User: The target is a DUF2147 domain-containing protein from Muriicola.

Target sequence: MLMDLSAQSVLGLWKTIDDVTEKPKSILEIYEKDGELFAKVVEILVDGREDALCVKCKGPKKDQPIEGMIVFSGLQKIGENEYGDGTILDPESGKEYRCKIFINPENPNQLKVRGYVAFFFRTQIWRRVSS

Starting nanobody, numbered sequentially: QVQLVESGGGLVQAGGSLRLSCAASGSISRLLGMSWYRQAPGKQRELVAAIISGGDTFYADSVKGRFTISRGNAKNTVYLQMNSLSVEDTAVYYCAAYVSRRGDSVPDIDIEQYWGQGTQVTVSS

Predicted complex (target, then binder):
């Protein structure tokens, strides 16, 4: 009856997947604090990148470890299991993109993470880390 | 890296037509789409038209019905057909391309934007 409430939420642990190798690249944790969503890079799974720094970041994040870094900013709830009107940081480029995130209604173990430049967008699918 | 080469600009009488071309080359396997911008003297650069990889197109209100963006067949080339030109269309026209980057970092969200050098369009009365 209540077994999958966490499976329909954006909160929790998520794997990012390389769309070329199909291997996991990282684990992120999405959590809420005072009504704001945060996503933290919990673990980098790419061999040789475990100690990667955000060399292109600006401000306090410049040259800081990517592991442990918060990448969401300003996301607002805009529907059930959908957040938008905020940004996501790409730690490789140091750039922030306007973004929307939402649970795939056909598969609640998939989070769609969409970044934008003007009319153009890129969607990644993050896969829920099962309990 | 992505290179963009515009061509087709020039001088044309009001009421006339021009077709601009932009060819993209280099690391374009992840091309999301291409667009045309323009910048008239003393004005900010503005979007004119865009085409995404799936074929959908978008136009500024000022050019709807007069300009058509299209994509070449086997080429990574876009065209801007400009009809019923007026003096207000005088500007440098810039091609832009949008490429998703695959990187080693996580999350991998990056979208790179590349610009051409521009081609002058001058409409005389």
């Amino acid at each position: 009856m209540l077994m999958d409430l966490s499976a329909q939420s954006v909160l929790g642990l998520w794997k990012t997947i390389d769309d070329v190798t199909e291997k996991p690249k990282s684990i992120l944790e999405i959590y809420e604090k005072d009504g704001e969503l945060f996503a933290k890079v919990v673990e980098i799974l790419v061999d040789g990148r475990e100690d990667a720094l955000c060399v292109k970041c600006k401000g306090p994040k410049k040259d800081q470890p990517i592991e442990g870094m918060i990448v969401f900013s300003g996301l607002q709830k805009i529907g059930e299991n959908e957040y938008g009107d905020g940004t996501i940081l790409d730690p490789e480029s140091g750039k922030e993109y306007r973004c929307k995130i939402f649970i795939n209604p056909e598969n609640p173990n998939q989070l769609k993470v969409r970044g934008y430049v003007a009319f153009f967008f890129r969607t990644q699918i993050w896969r829920r880390v099962s309990s | 890296q992505v290179q963009l080469v515009e061509s087709g600009g020039g001088l044309v009488q009001a009421g006339g037509s021009l077709r601009l071309s932009c060819a993209a080359s280099g690391s374009i396997s992840r091309l999301l789409g291409m667009s045309w911008y323009r910048q008239a003297p003393g004005k900010q650069r503005e979007l004119v038209a865009a085409i995404i990889s799936g074929g959908d197109t978008f136009y500024a209100d000022s050019v709807k019905g007069r300009f058509t963006i299209s994509r070449g067949n086997a080429k990574n080339t876009v065209y801007l057909q400009m009809n019923s030109l007026s003096v207000e269309d005088t500007a440098v026209y810039y091609c832009a391309a949008y490429v998703s980057r695959r990187g080693d970092s996580v999350p991998d969200i990056d979208i790179e934007q590349y610009w051409g050098q521009g081609t002058q369009v001058t409409v005389s009365s």

Reply: Every structure and outcome here comes from prediction, and none from measurement.

User: What does D110G do in the binder's CDR3?

Reply: Asp110 hydrogen-bonds to target Ser93 and Tyr97 and, through its backbone, to Asp90 and Arg122, but its charge sits near Asp90's. The substitution is predicted to be highly advantageous, and the mutant becomes the running best. Gly110 keeps the backbone bonds, and binder Arg101 gains a salt bridge to target Asp90. Relief of charge repulsion probably outweighs the lost side-chain bonds.

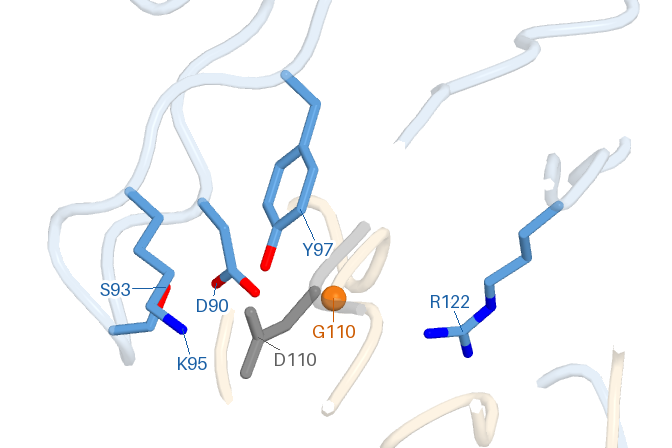
D110G near target Asp90, Ser93, Tyr97 and Arg122, with the old side chain gray, the new residue orange and target residues blue. Each close-up shows one of several predicted models, with close polar atoms joined by dashes; the text counts only contacts that most of the models share.

User: With Gly110 in place, what about E112Y in CDR3?

Reply: Glu112 only grazes target Lys95. This mutant is predicted to bind more weakly. Tyr112 finds no lasting partner, and binder Arg101 loses its salt bridges to target Asp90 and Glu92, so the cost may be partly indirect.

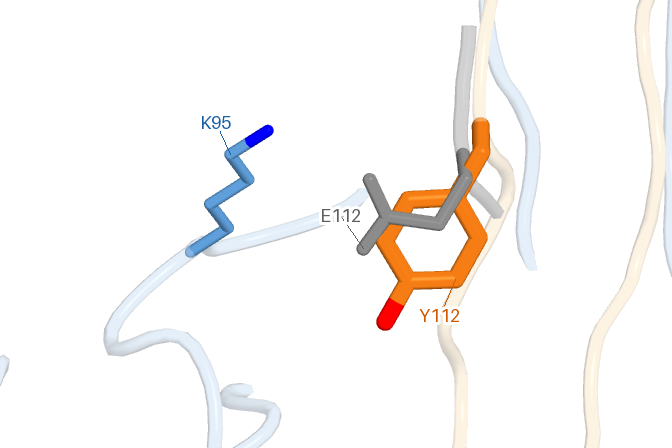
E112Y beside target Lys95.

User: And G103A with I109W, both in CDR3?

Reply: Gly103 makes a backbone hydrogen bond to target Lys25, while Ile109 rests against target Ile88, Asp90, Tyr97 and Gln124. The pair is computed to be strongly unfavorable. Ala103 loses that bond, though Trp109 reaches further, to target Val113, Gly115 and Trp126. Added bulk at either position may strain the loop.

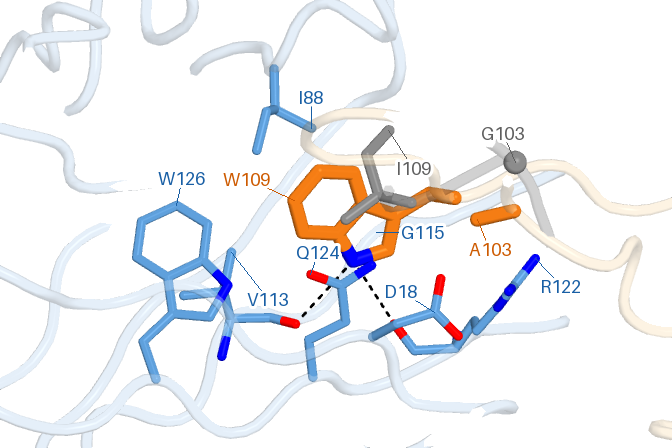
I109W and G103A with target Asp18, Ile88, Val113 and Trp126.

User: How about L32F in CDR1 with I109Y?

Reply: Leu32 lightly brushes target Phe120 and Phe121, and Ile109 lies against target Ile88 and Tyr97. These substitutions are predicted to be very damaging. No reliable binding arrangement emerges, so contacts cannot show which larger ring is responsible.

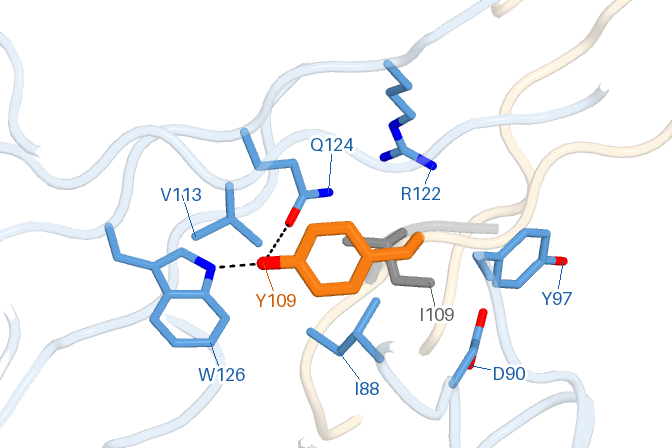
I109Y with target Ile88, Asp90, Tyr97 and Gln124.

User: What happens with Y98V and P107W in CDR3?

Reply: Tyr98 touches target Val117 and Phe120; Pro107 sits on a hydrophobic patch of target Val71, Ile88, Pro91 and Trp126. Weaker binding is predicted. Trp107 adds target Thr16 and Leu28, but Val98 no longer reaches Val117. That loss, or an oversized ring at 107, could explain it.

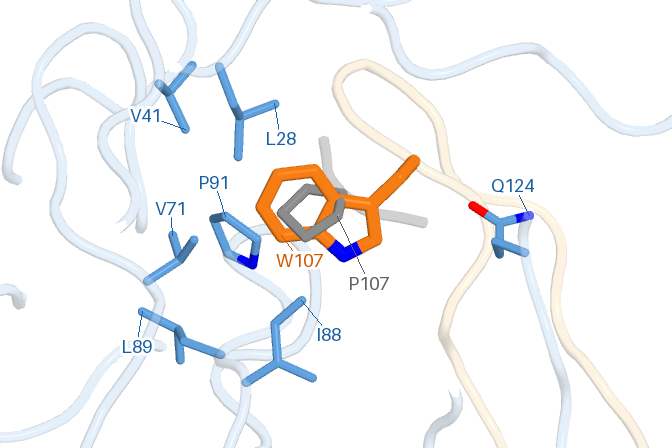
P107W among target Leu28, Val71, Ile88 and Pro91.

User: And D104M in the same loop?

Reply: Asp104 leans on target Arg49 and makes a backbone bond to Glu92. Methionine is predicted to be tolerated, leaving the running best unchanged. It keeps both contacts and adds target Val46, suggesting that this position does not depend on charge.

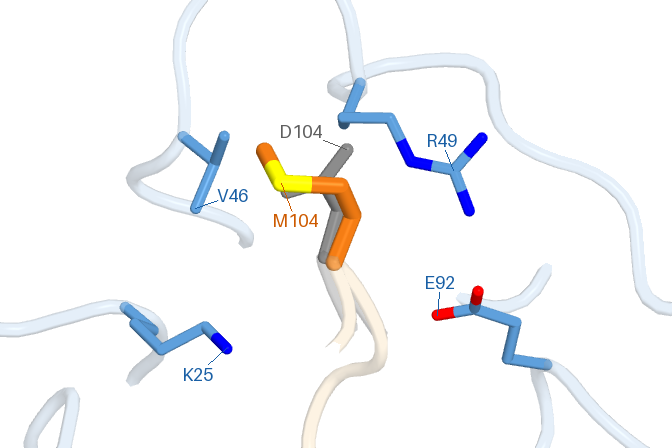
D104M near target Val46, Arg49 and Glu92.

User: What about D108T, also in CDR3?

Reply: Asp108 forms salt bridges with target Lys25 and Arg122 and backbone bonds to Arg122 and Gln124, despite lying near Asp90. The substitution is predicted to be harmful. Thr108 retains only the Gln124 bond, and the lost charge pairing is the likely cost.

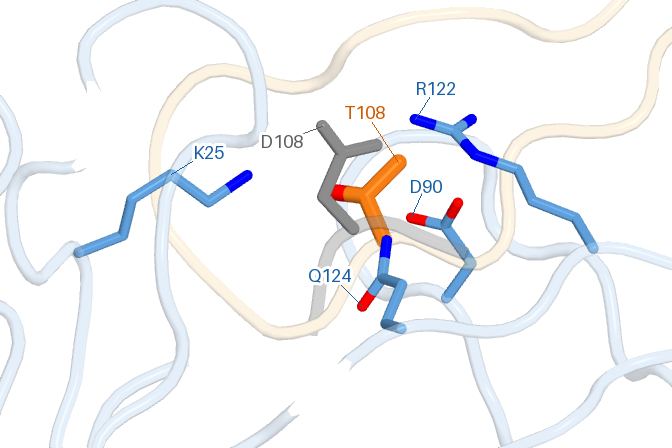
D108T with target Lys25, Asp90, Arg122 and Gln124.

User: Suppose G103T is combined with D108P?

Reply: Both original residues engage target Lys25, and Asp108 also pairs with target Arg122. The mutant is predicted to bind much more weakly. Thr103 keeps its backbone bond and adds a hydrogen bond to target Glu92, but Pro108 holds only target Gln124. Lost salt bridges and a constrained backbone may both contribute.

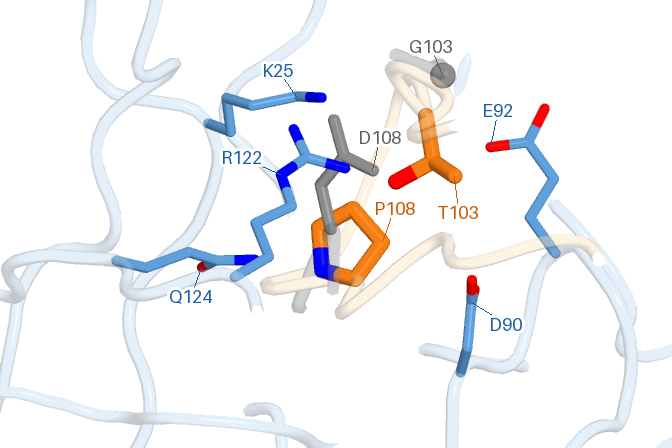
D108P and G103T with target Lys25, Glu92, Arg122 and Gln124.

User: How do P107L and G110S fare?

Reply: Pro107 occupies the hydrophobic patch, and Gly110 makes backbone bonds to target Asp90 and Arg122. The pair is predicted to be harmless but brings no gain, so it is not kept. Leu107 touches target Ile88 and Trp126, while Ser110 trades the backbone bonds for a hydrogen bond to target Tyr97. A small, neutral side chain seems acceptable at 110.

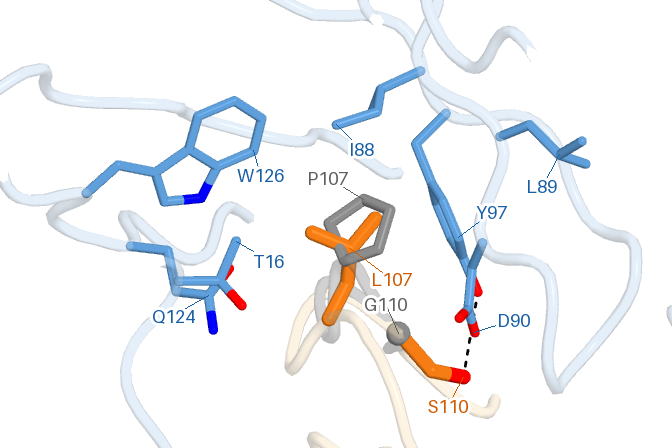
P107L and G110S near target Ile88, Asp90, Tyr97 and Trp126.

User: What of R101Y with D108Y, both in CDR3?

Reply: Arg101 pairs with target Asp90 and Glu92, and Asp108 with target Lys25 and Arg122. This combination is computed to be unfavorable. Both tyrosines hydrogen-bond to target Arg122, Tyr101 through its backbone, but that probably cannot replace the salt bridges.

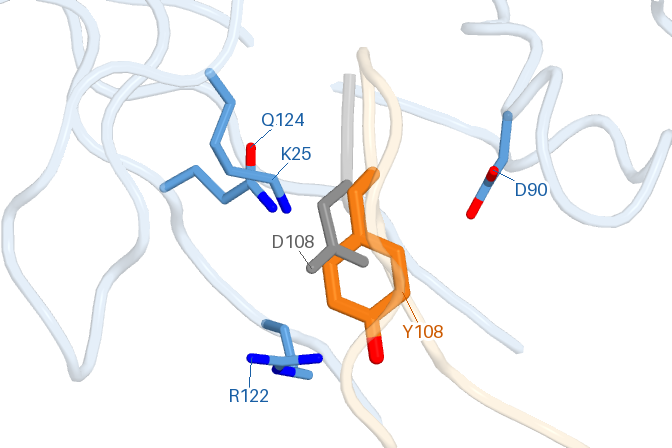
D108Y with target Lys25, Asp90, Arg122 and Gln124.

User: And I51T in CDR2 with R101K?

Reply: Ile51 scarcely reaches target Phe120, while Arg101 bridges target Asp90 and Glu92. The mutant is predicted to bind more weakly. Thr51 remains peripheral, and Lys101 keeps only a backbone bond to target Arg122. Arginine's reach and shape may matter beyond its charge, although I51T could contribute.

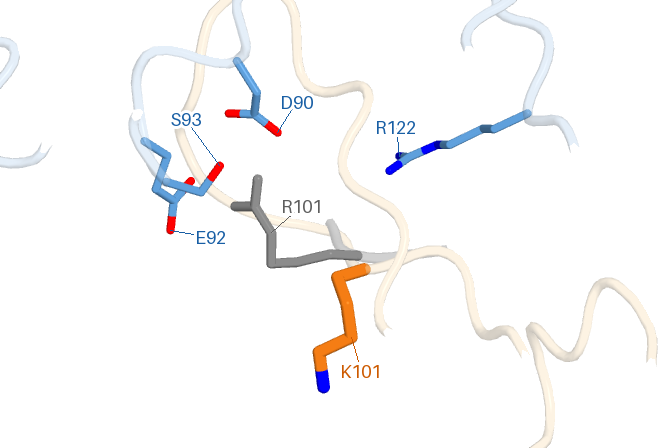
R101K near target Asp90, Glu92 and Arg122.

User: What about G33F in CDR1 with R101E?

Reply: Gly33 skims target Phe120, and Arg101 faces those same target acids. The pair is predicted to be severely harmful. The modelled complex is too uncertain to read contacts from; repulsion at 101 and crowding at 33 are both plausible.

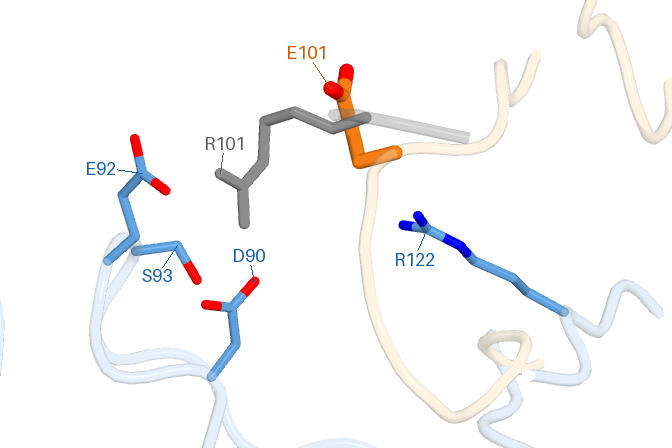
R101E laid onto the earlier design's pose, with target Asp90, Glu92, Ser93 and Arg122.

User: How does L32V with G110M turn out?

Reply: Leu32 lies at the edge of target Phe120 and Phe121, and Gly110 bonds to target Asp90 and Arg122. Much weaker binding is predicted. Val32 contacts Phe120, Met110 presses against target Asp90 and Ser93, and binder Arg101 loses its salt bridges. Methionine may crowd out that arginine, though its effect is not isolated.

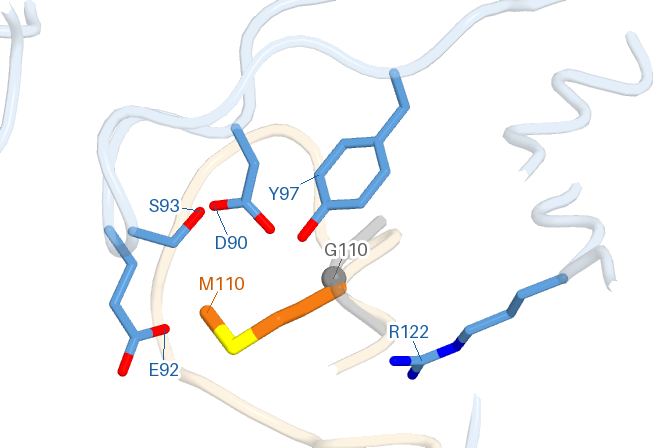
G110M near target Asp90, Glu92, Ser93 and Arg122.

User: What do S105Y and P107F do in CDR3?

Reply: Ser105 touches and hydrogen-bonds to target Glu92, and Pro107 covers the hydrophobic patch. This mutant is predicted to bind more tightly and becomes the running best. Tyr105 spreads across target Ile44, Val46, Arg49, Ala52 and Ile66, keeping a backbone bond to Glu92. Phe107 retains proline's partners and adds target Thr16, Leu28, Leu89 and Asp90. Fuller burial of largely nonpolar surface probably helps, but neither ring can be credited alone.

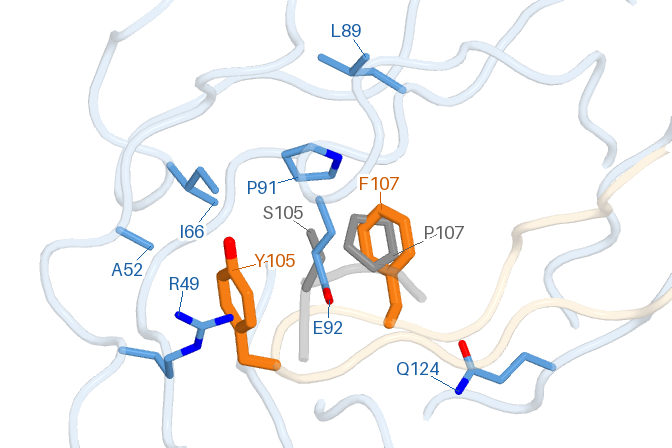
P107F and S105Y with target Arg49, Ala52, Ile66, Leu89 and Pro91.

User: With those kept, what does S100A do in CDR3?

Reply: Ser100 rests against target Arg122. The substitution is computed to be neutral and is not carried forward. Ala100 makes only faint contact there, suggesting that the hydroxyl contributes little.

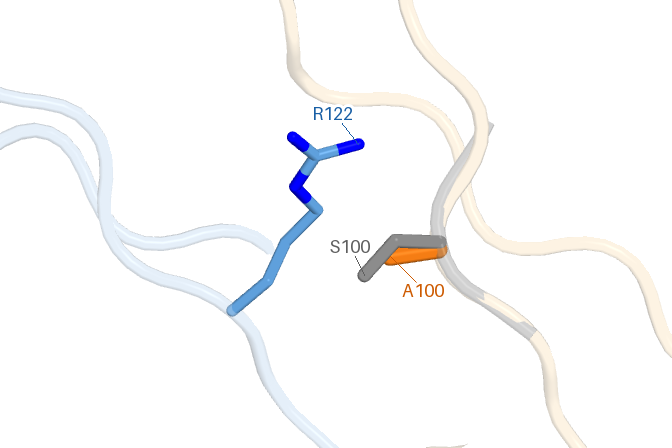
S100A beside target Arg122.

User: And I52R in CDR2 with V106T in CDR3?

Reply: Ile52 touches target Phe120. Val106 lies against target Pro91 and Glu92, with backbone bonds to Thr16, Ser26 and Glu92. The pair is predicted to be very helpful, giving a new running best. Arg52 stretches along target Phe119, Phe120 and Phe121 and hydrogen-bonds to Phe119's backbone. Thr106 keeps the backbone bonds and adds a side-chain bond to target Glu92. Each seems to combine packing with a new polar link, though their shares are unknown.

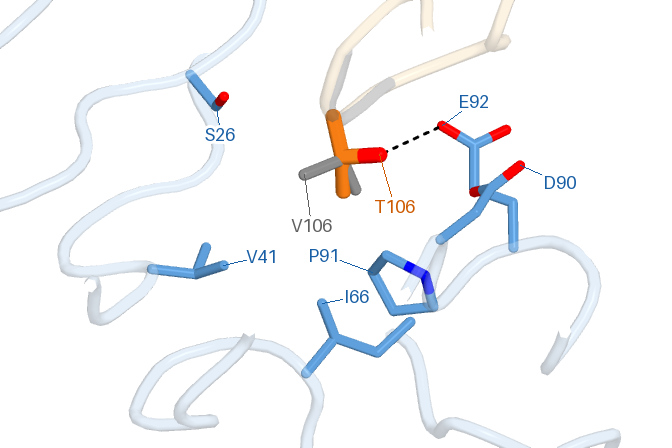
V106T near target Ser26, Pro91 and Glu92.

User: Which design ranks highest overall?

Reply: The one carrying I52R, S105Y, V106T, P107F and D110G. It has a confidently modelled interface and is predicted to bind far more tightly than the start.

Final sequence: QVQLVESGGGLVQAGGSLRLSCAASGSISRLLGMSWYRQAPGKQRELVAAIRSGGDTFYADSVKGRFTISRGNAKNTVYLQMNSLSVEDTAVYYCAAYVSRRGDYTFDIGIEQYWGQGTQVTVSS

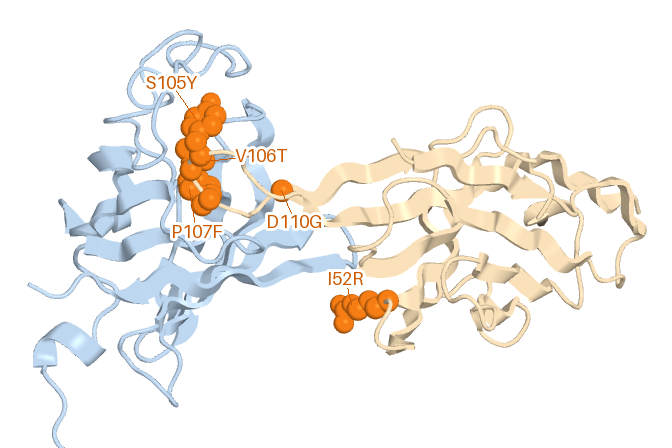
The final complex, with the target pale blue, the binder pale orange and side chains that differ from the start as orange spheres.

User: What does this target want from a binder?

Reply: The predictions favor an interface carried mainly by CDR3. Aromatic Tyr105 and Phe107, favored as a pair, cover the target's nonpolar surfaces around Ile44 and Trp126. Arg52 and Thr106, also favored together, offer a long side chain to target Phe119 through Phe121 and a hydroxyl to target Glu92. Binder Tyr98 covers target Val117 and Phe120.

They also favor matched charges: binder Arg101 against target Asp90, binder Asp108 against target Lys25, and a small, uncharged residue at binder 110. Binder positions 100 and 104 allow some latitude.

On the binder, the predictions argue against aspartate at 110, removing the acid at 108, and tyrosine at 112. Less certainly, because the substitutions come in pairs, they also disfavor replacing Arg101 or Gly103, shrinking Tyr98, aromatic rings at 109 and bulk at 110.